User: The target is a peptidyl-prolyl cis-trans isomerase from Alphaproteobacteria, possibly just one domain of it.

Target sequence: MIRRAFLALGLALSLSLPAAAQDQPKLVLEIDAAVGKGTVVIGLRPDIAPLHVARIMTLANNGEYDNVAFHRVITGFMAQTGDITYAKRGAYSAQLAGQGGSSLPNLPAEFSDVPFAPGVVGMARATSPDSANSQFFIMTERHPSLDGQYTVIGEVIEGLEMVRALRTGPPQLNGMVRTPDFIESARIE

Starting minibinder: MDIEEIKRAAKFFIKNPDFSSKTLKKFIKMIEKFLKTVSPEYKKELEKLLKILKKILKRAEKREKQ

This is the structural model for those sequences.
């Protein structure tokens, strides 16, 4: 069932509630981690980033995020995942993870004024603003230096504590995780 | 902007018509902006997709007023 926003009721005429908006599809990640299994729910923002949300939903619906590692996790910053090419379970290499994407072309930037606060989800990219593909990161702390520089695709509405509990990588490896935790499955609700 | 990615996203929103008018308006404005600079051979195809998306937008607006 898609989450609905109901406007406040006041008078008898206000009993006429608006139809539920289909404005926040949910990306549901079932995580298989060293600390145990858990669920992260991300409310996607197609009103901010329609191209990126269409990409994320397409890849999730095709099962392409299934068994993908959280390959770069930095305490006090963010957890990054979504390298469909180099970060799959069974073929994971910490040396290559982060260098790949999907078979689809790169996306143009869809920058906004939404601050990169805890729980905000951004789309990873290379140096070019127009180089995002399939990787995304979940903020665990506020980092103003990212504001306006990365595309916001949504925010965590459930399970941020699960993200904070993921295995981390050492600073000398820029947070790359040798023995990562995984997205067991990703689905759209 | 890559014309093929615009077309792919348009087909996605046509296949999934339940998005809000706010989302559909943002995407339609993006297409309208690219129509100003796109090569003539692609213009007719984008205009067809845009017409369909505008019908979907009208349905979303009706839905939101009920």
């Amino acid at each position: 069932m898609i989450r609905r926003a109901f406007l406040a009721l006041g008078l008898a005429l206000s009993l006429s509630l608006p139809a539920a908006a289909q404005d926040q599809p949910k990306l549901v990640l079932e995580i298989d981690a060293a600390v145990g299994k858990g669920t992260v729910v991300i409310g996607l923002r197609p009103d901010i980033a329609p191209l990126h949300v269409a990409r994320i939903m397409t890849l999730a619906n095709n099962g392409e995020y299934d068994n993908v590692a959280f390959h770069r996790v930095i305490t006090g910053f963010m957890a990054q995942t979504g390298d469909i090419t180099y970060a799959k379970r069974g073929a994971y290499s910490a040396q290559l993870a982060g260098q790949g994407g999907s078979s689809l072309p790169n996306l143009p930037a869809e920058f906004s004024d939404v601050p990169f606060a805890p729980g905000v989800v951004g789309m990873a990219r290379a140096t070019s603003p127009d180089s995002a593909n399939s990787q995304f990161f979940i903020m665990t702390e506020r980092h103003p230096s990212l504001d306006g520089q990365y595309t916001v695709i949504g925010e965590v509405i459930e399970g941020l504590e699960m993200v904070r509990a993921l295995r981390t990588g050492p600073p000398q490896l820029n947070g790359m995780v040798r023995t990562p935790d995984f997205i067991e499955s990703a689905r759209i609700e | 902007m890559d014309i093929e990615e615009i077309k792919r996203a348009a087909k996605f929103f046509i296949k999934n018509p339940d998005f809000s008018s706010k989302t559909l308006k943002k995407f339609i404005k993006m297409i309208e902006k690219f129509l100003k600079t796109v090569s003539p051979e692609y213009k007719k195809e984008l205009e067809k997709l845009l017409k369909i998306l505008k019908k979907i937008l009208k349905r979303a607006e009706k839905r939101e007023k009920q």

How does the binder sit?

Expert: All structures and binding effects here are computed, not measured. The binder's first two helices and nearby loops cover the target's helix from P50 to M57 and its neighboring loops. Binder residues F12, F13, F27 and M30 make nonpolar contacts there, while E5 and K22 form salt bridges with the target's R55 and D47.

User: Binder K26 hydrogen-bonds to the target's I48 backbone and touches P50, while Q66 has no steady contact. How is binding affected by K26E with Q66Y?

Expert: Very negatively, in the prediction, and no reliable pose emerges. Glutamate cannot donate lysine's hydrogen bond and may be repelled by the target's D47, but either replacement could be responsible.

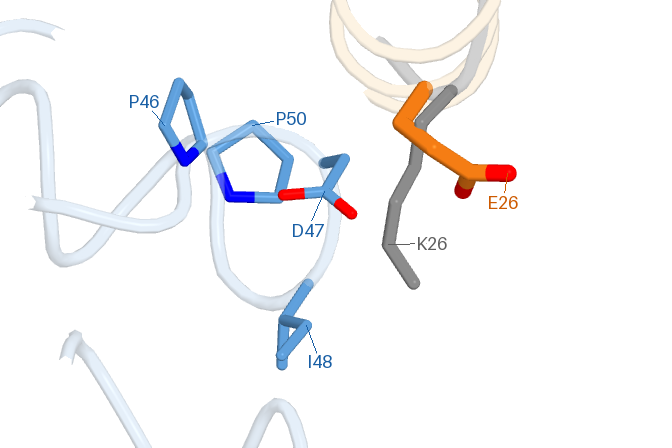
K26E near target P46, D47, I48 and P50, with the old side chain gray, the new one orange and target residues blue. Each close-up shows one of several predicted models, with close polar atoms joined by dashes; the discussion ignores those that don't recur across predictions.

User: Binder A9 only grazes the target's L51. Does A9G disrupt association?

Expert: Yes, predicted association is badly disrupted, with no dependable pose. Glycine probably destabilizes the first helix and removes a useful methyl group.

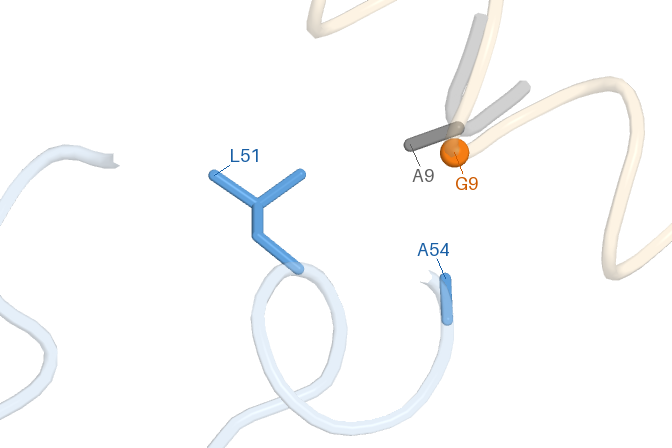
A9G laid onto the parent's pose, near target L51 and A54.

User: Binder Q66 has no lasting target contact. Does binding get worse or better with Q66L alone?

Expert: Much worse, most likely. Leucine makes no steady contact either, so the contacts don't explain this prediction.

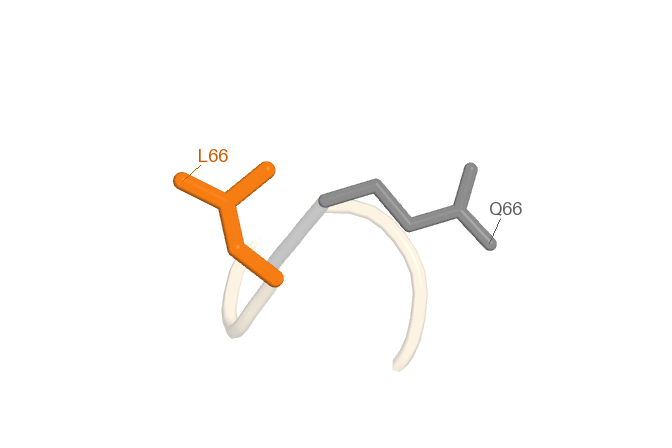
Q66L, with no target residue close enough to draw.

User: Binder M30 rests against the target's L51 and E110. What does M30Y do to binding?

Expert: It is predicted to weaken it greatly. Tyrosine keeps L51 but loses E110, and binder F19 leaves the target's P25. A rigid ring may fit poorly where flexible methionine can adapt.

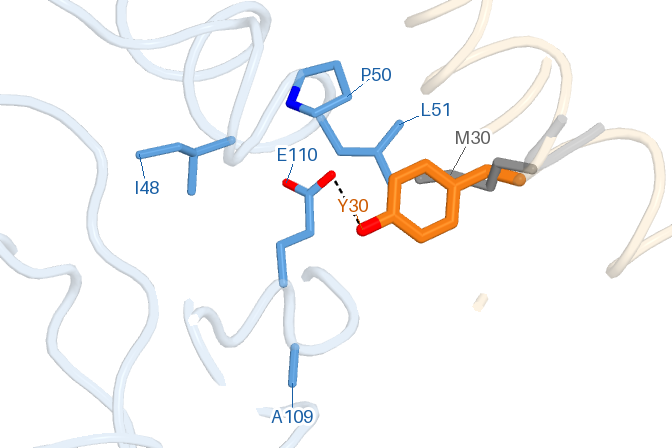
M30Y near target L51, A109 and E110.

User: Binder T23 touches the target's P46 and hydrogen-bonds to its D23 and the backbone of D47. R63 has no steady contact. Does T23V with R63Y disrupt association?

Expert: Yes, in the model it does. The pose changes, with V23 against the target's D47 and P50 and Y63 making no stable contact. Losing threonine's hydroxyl is a plausible cause, though this mutant doesn't isolate it.

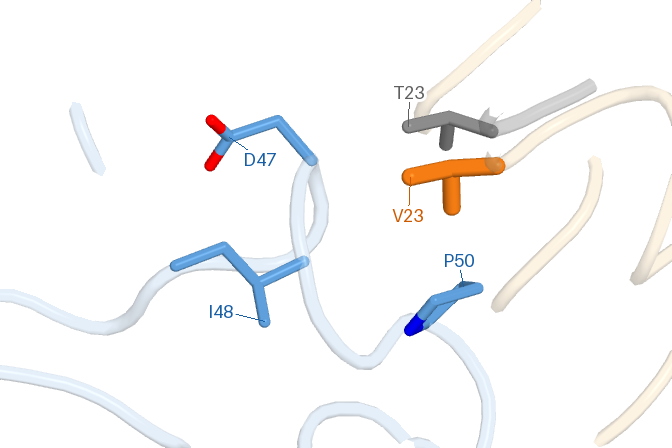
T23V near target D47, I48 and P50, with the old binder laid onto the new pose.

User: Binder R8 leans on the target's L104. Is binding worse or better with R8L?

Expert: Much better, the prediction says, and this mutant becomes the parent sequence. The pose shifts and L8 meets the target's A54. Binder E5 leaves L107 to lie against A54 and R55, and A9 reaches P50, though F12 loses A54 and F19 loses P25. A compact nonpolar side chain probably settles on this helix face more easily than a long charged one.

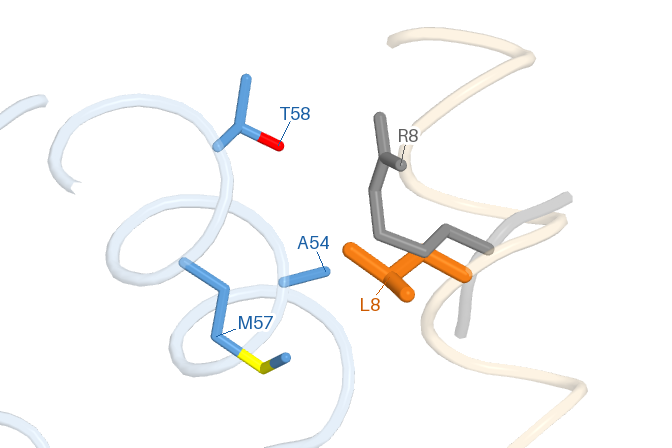
R8L near target A54, M57 and T58, with the old binder laid onto the new pose.

User: Binder E5 now touches the target's A54 and forms a salt bridge with R55, while M30 touches L51, P108 and E110. How is binding affected by E5D with M30N?

Expert: Positively, by the prediction, so both join R8L in the parent sequence. D5 keeps the salt bridge and gives up A54, while N30 keeps L51 and P108. Binder M1 gains a backbone hydrogen bond with the target's N106, and D2 reaches P105. Shorter side chains may let the binder's N-terminus approach that loop, but neither replacement can be credited alone.

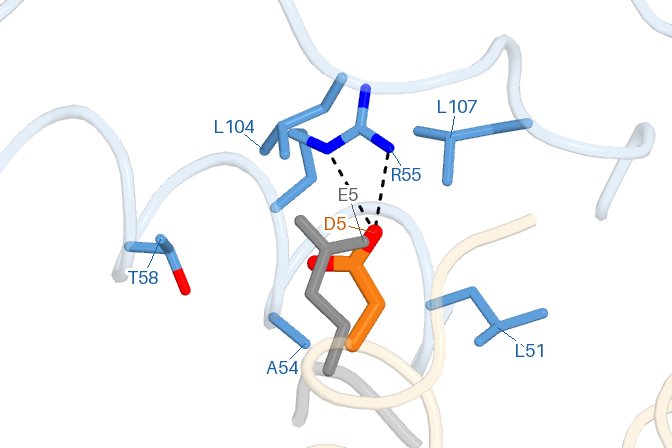
E5D near target L51, A54, R55 and T58.

User: Binder F27 lies against the target's P50 and L51. Does F27Y disrupt association?

Expert: Yes, severely in the model, which yields no trustworthy pose. The added hydroxyl may crowd this nonpolar spot or be buried without a partner.

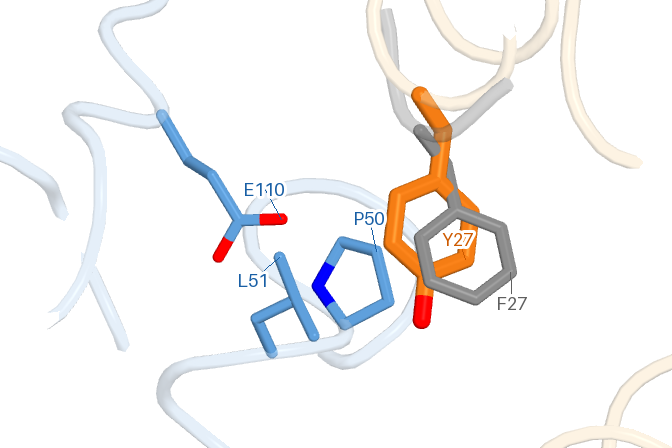
F27Y laid onto the parent's pose, near target P50, L51 and E110.

User: Is binding worse or better with F27W, at that same P50 and L51 contact?

Expert: Much worse, most likely. Tryptophan keeps both contacts, and binder F12 gains the target's P25, but A9 and N30 lose L51. The larger ring seems to push its neighbors away.

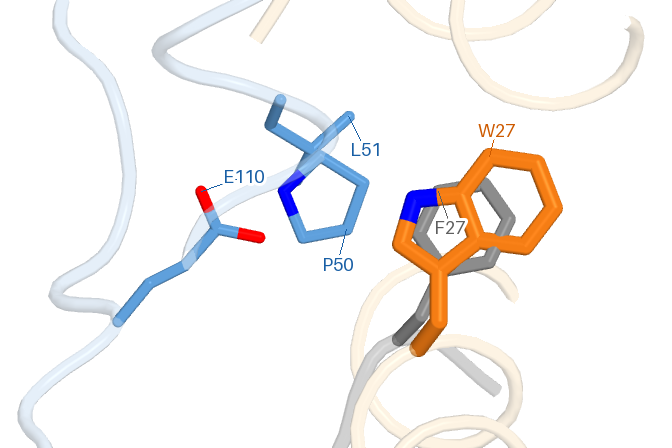
F27W near target P50, L51 and E110.

User: In the parent sequence, K26 hydrogen-bonds to the target's F111 backbone, and F27 covers P50 and L51. How is binding affected by K26M with F27L?

Expert: It isn't, really, in the prediction, so the parent sequence stays. M26 trades the hydrogen bond for contact with the target's E110, and L27 keeps P50 and L51. Binder L8 gains M57 while D2 loses P105. These exchanges may roughly balance.

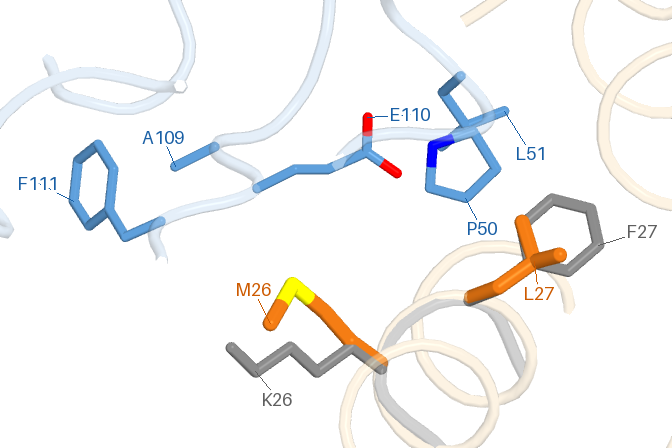
F27L and K26M near target P50, L51, E110 and F111.

User: Binder I6 just brushes the target's L51. Does I6V disrupt association?

Expert: No, predicted association is essentially unaffected. Valine brushes L51 too, so the missing carbon probably contributes little.

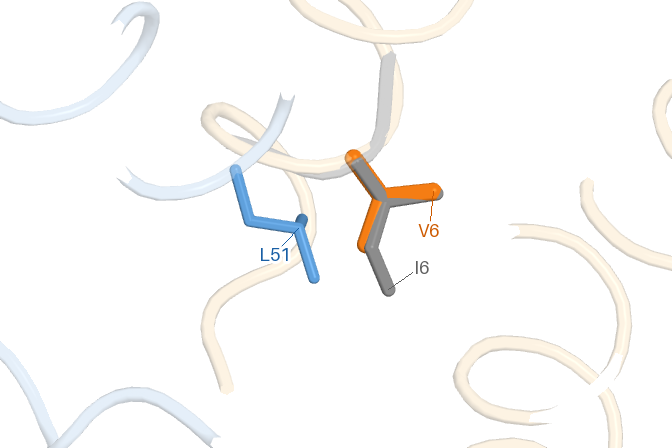
I6V near target L51.

User: Binder M1 touches the target's L51 and P108 and shares a backbone hydrogen bond with N106, while K26 bonds to the F111 backbone. Is binding worse or better with M1P plus K26M?

Expert: Worse, most likely. P1 retains only P108, M26 touches E110, and binder D2 loses P105. Giving up both hydrogen bonds may loosen the hold on this target loop.

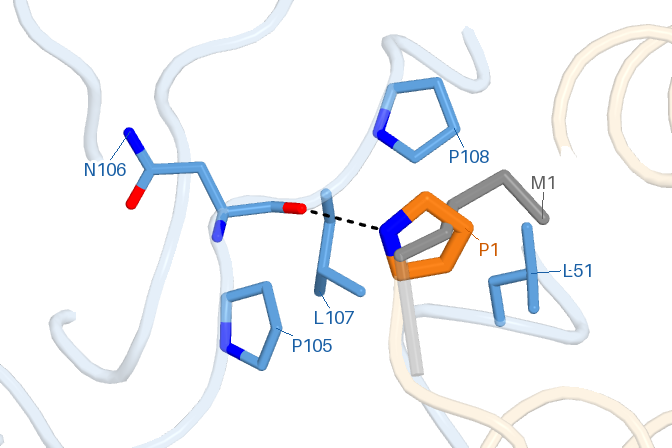
M1P near target L51, N106 and P108.

User: What about F27L alone, replacing the ring on the target's P50 and L51?

Expert: Predicted binding hardly changes. Leucine touches both residues, although binder D2 loses P105. Taken with the tyrosine and tryptophan mutants, this suggests that the position needs a nonpolar group no larger than phenylalanine, aromatic or not.

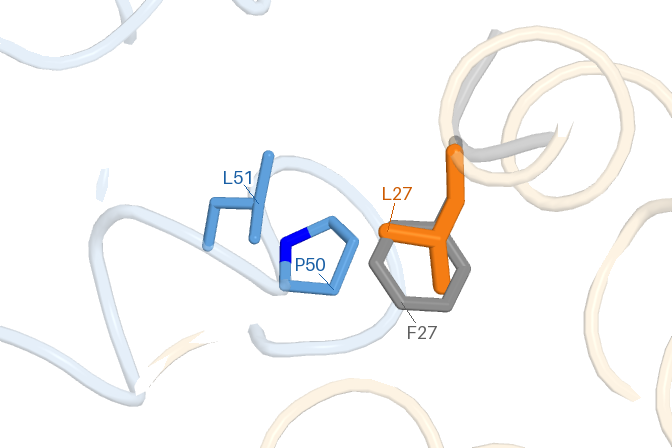
F27L near target P50 and L51.

User: Does K26M alone, replacing the donor to the target's F111 backbone, disrupt association?

Expert: No, modelled association is about the same. Methionine lies against the target's E110, which may offset the lost hydrogen bond.

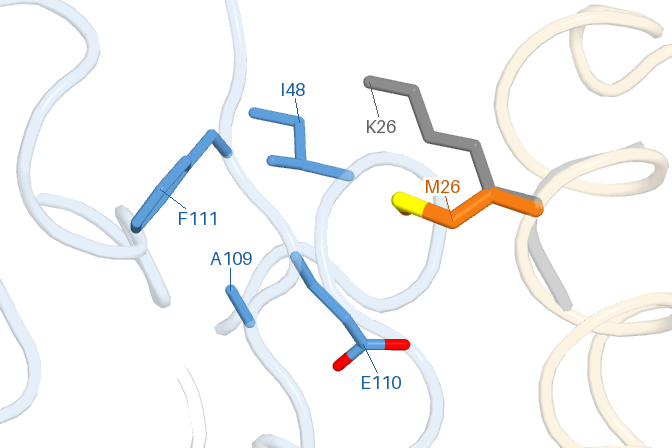
K26M near target A109, E110 and F111.

User: And is binding worse or better with M1P alone, given M1's contacts with the target's L51, N106 and P108?

Expert: Most likely neither. Proline keeps only P108, and binder D5 lies less closely against R55 but retains its salt bridge. M1P and K26M are each tolerated yet unfavorable together, so their hydrogen bonds may back each other up.

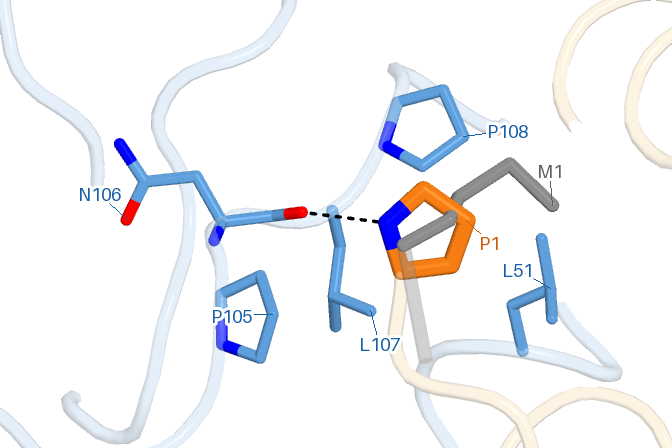
M1P near target L51, N106 and P108.

User: Binder K33 has no steady target contact, whereas K26 bonds to the F111 backbone. How is binding affected by K26M with K33M?

Expert: Very negatively, the model predicts. M26 again touches the target's E110, M33 finds no lasting partner, and binder D2 loses P105. Since K26M alone is tolerated, K33M or the combination seems responsible. The contacts don't explain it, as the P105 loss also occurs in tolerated mutants.

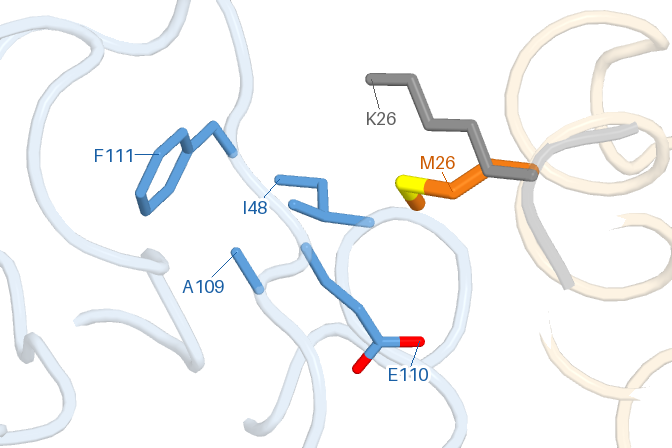
K26M near target A109, E110 and F111.

User: Which design is best overall?

Expert: The one carrying E5D, R8L and M30N. It is predicted to bind far better than the starting design, with a confidently modelled interface.

Its sequence is: MDIEDIKLAAKFFIKNPDFSSKTLKKFIKNIEKFLKTVSPEYKKELEKLLKILKKILKRAEKREKQ

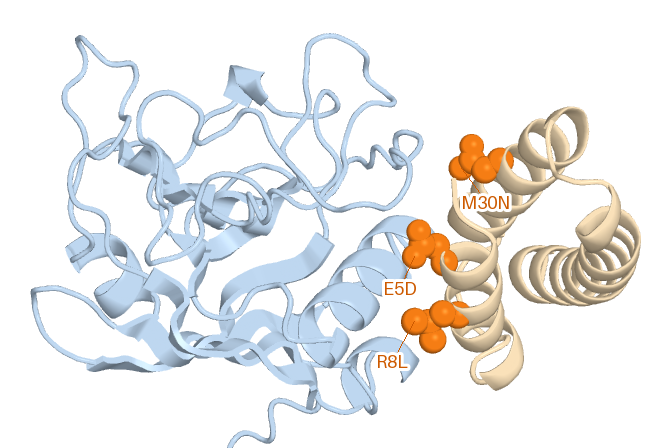
The final complex, with the target pale blue, the binder pale orange and side chains that differ from the start as orange spheres.

User: What does this target want from a binder?

Expert: The predictions favor nonpolar cover for the target's P50, L51, A54 and M57, supplied by binder L8, A9, F12, F13 and F27. Leucine at position 8 gives the clearest gain, and position 27 accepts phenylalanine or leucine.

Around that core, the favored design has D5 paired with the target's R55, K22 paired with D113, and N30 against L51 and P108. Binder T23, M1 and K26 hydrogen-bond to the target's backbone at D47, N106 and F111, respectively.

The predictions argue against glycine at 9, tyrosine or tryptophan at 27, tyrosine at 30, and giving up the hydrogen bonds at 1 and 26 together. Glutamate at 26, valine at 23 and methionine at 33 are suspect, though seen only in pairs. As Q66L shows, even a position with no steady target contact may not be free to change.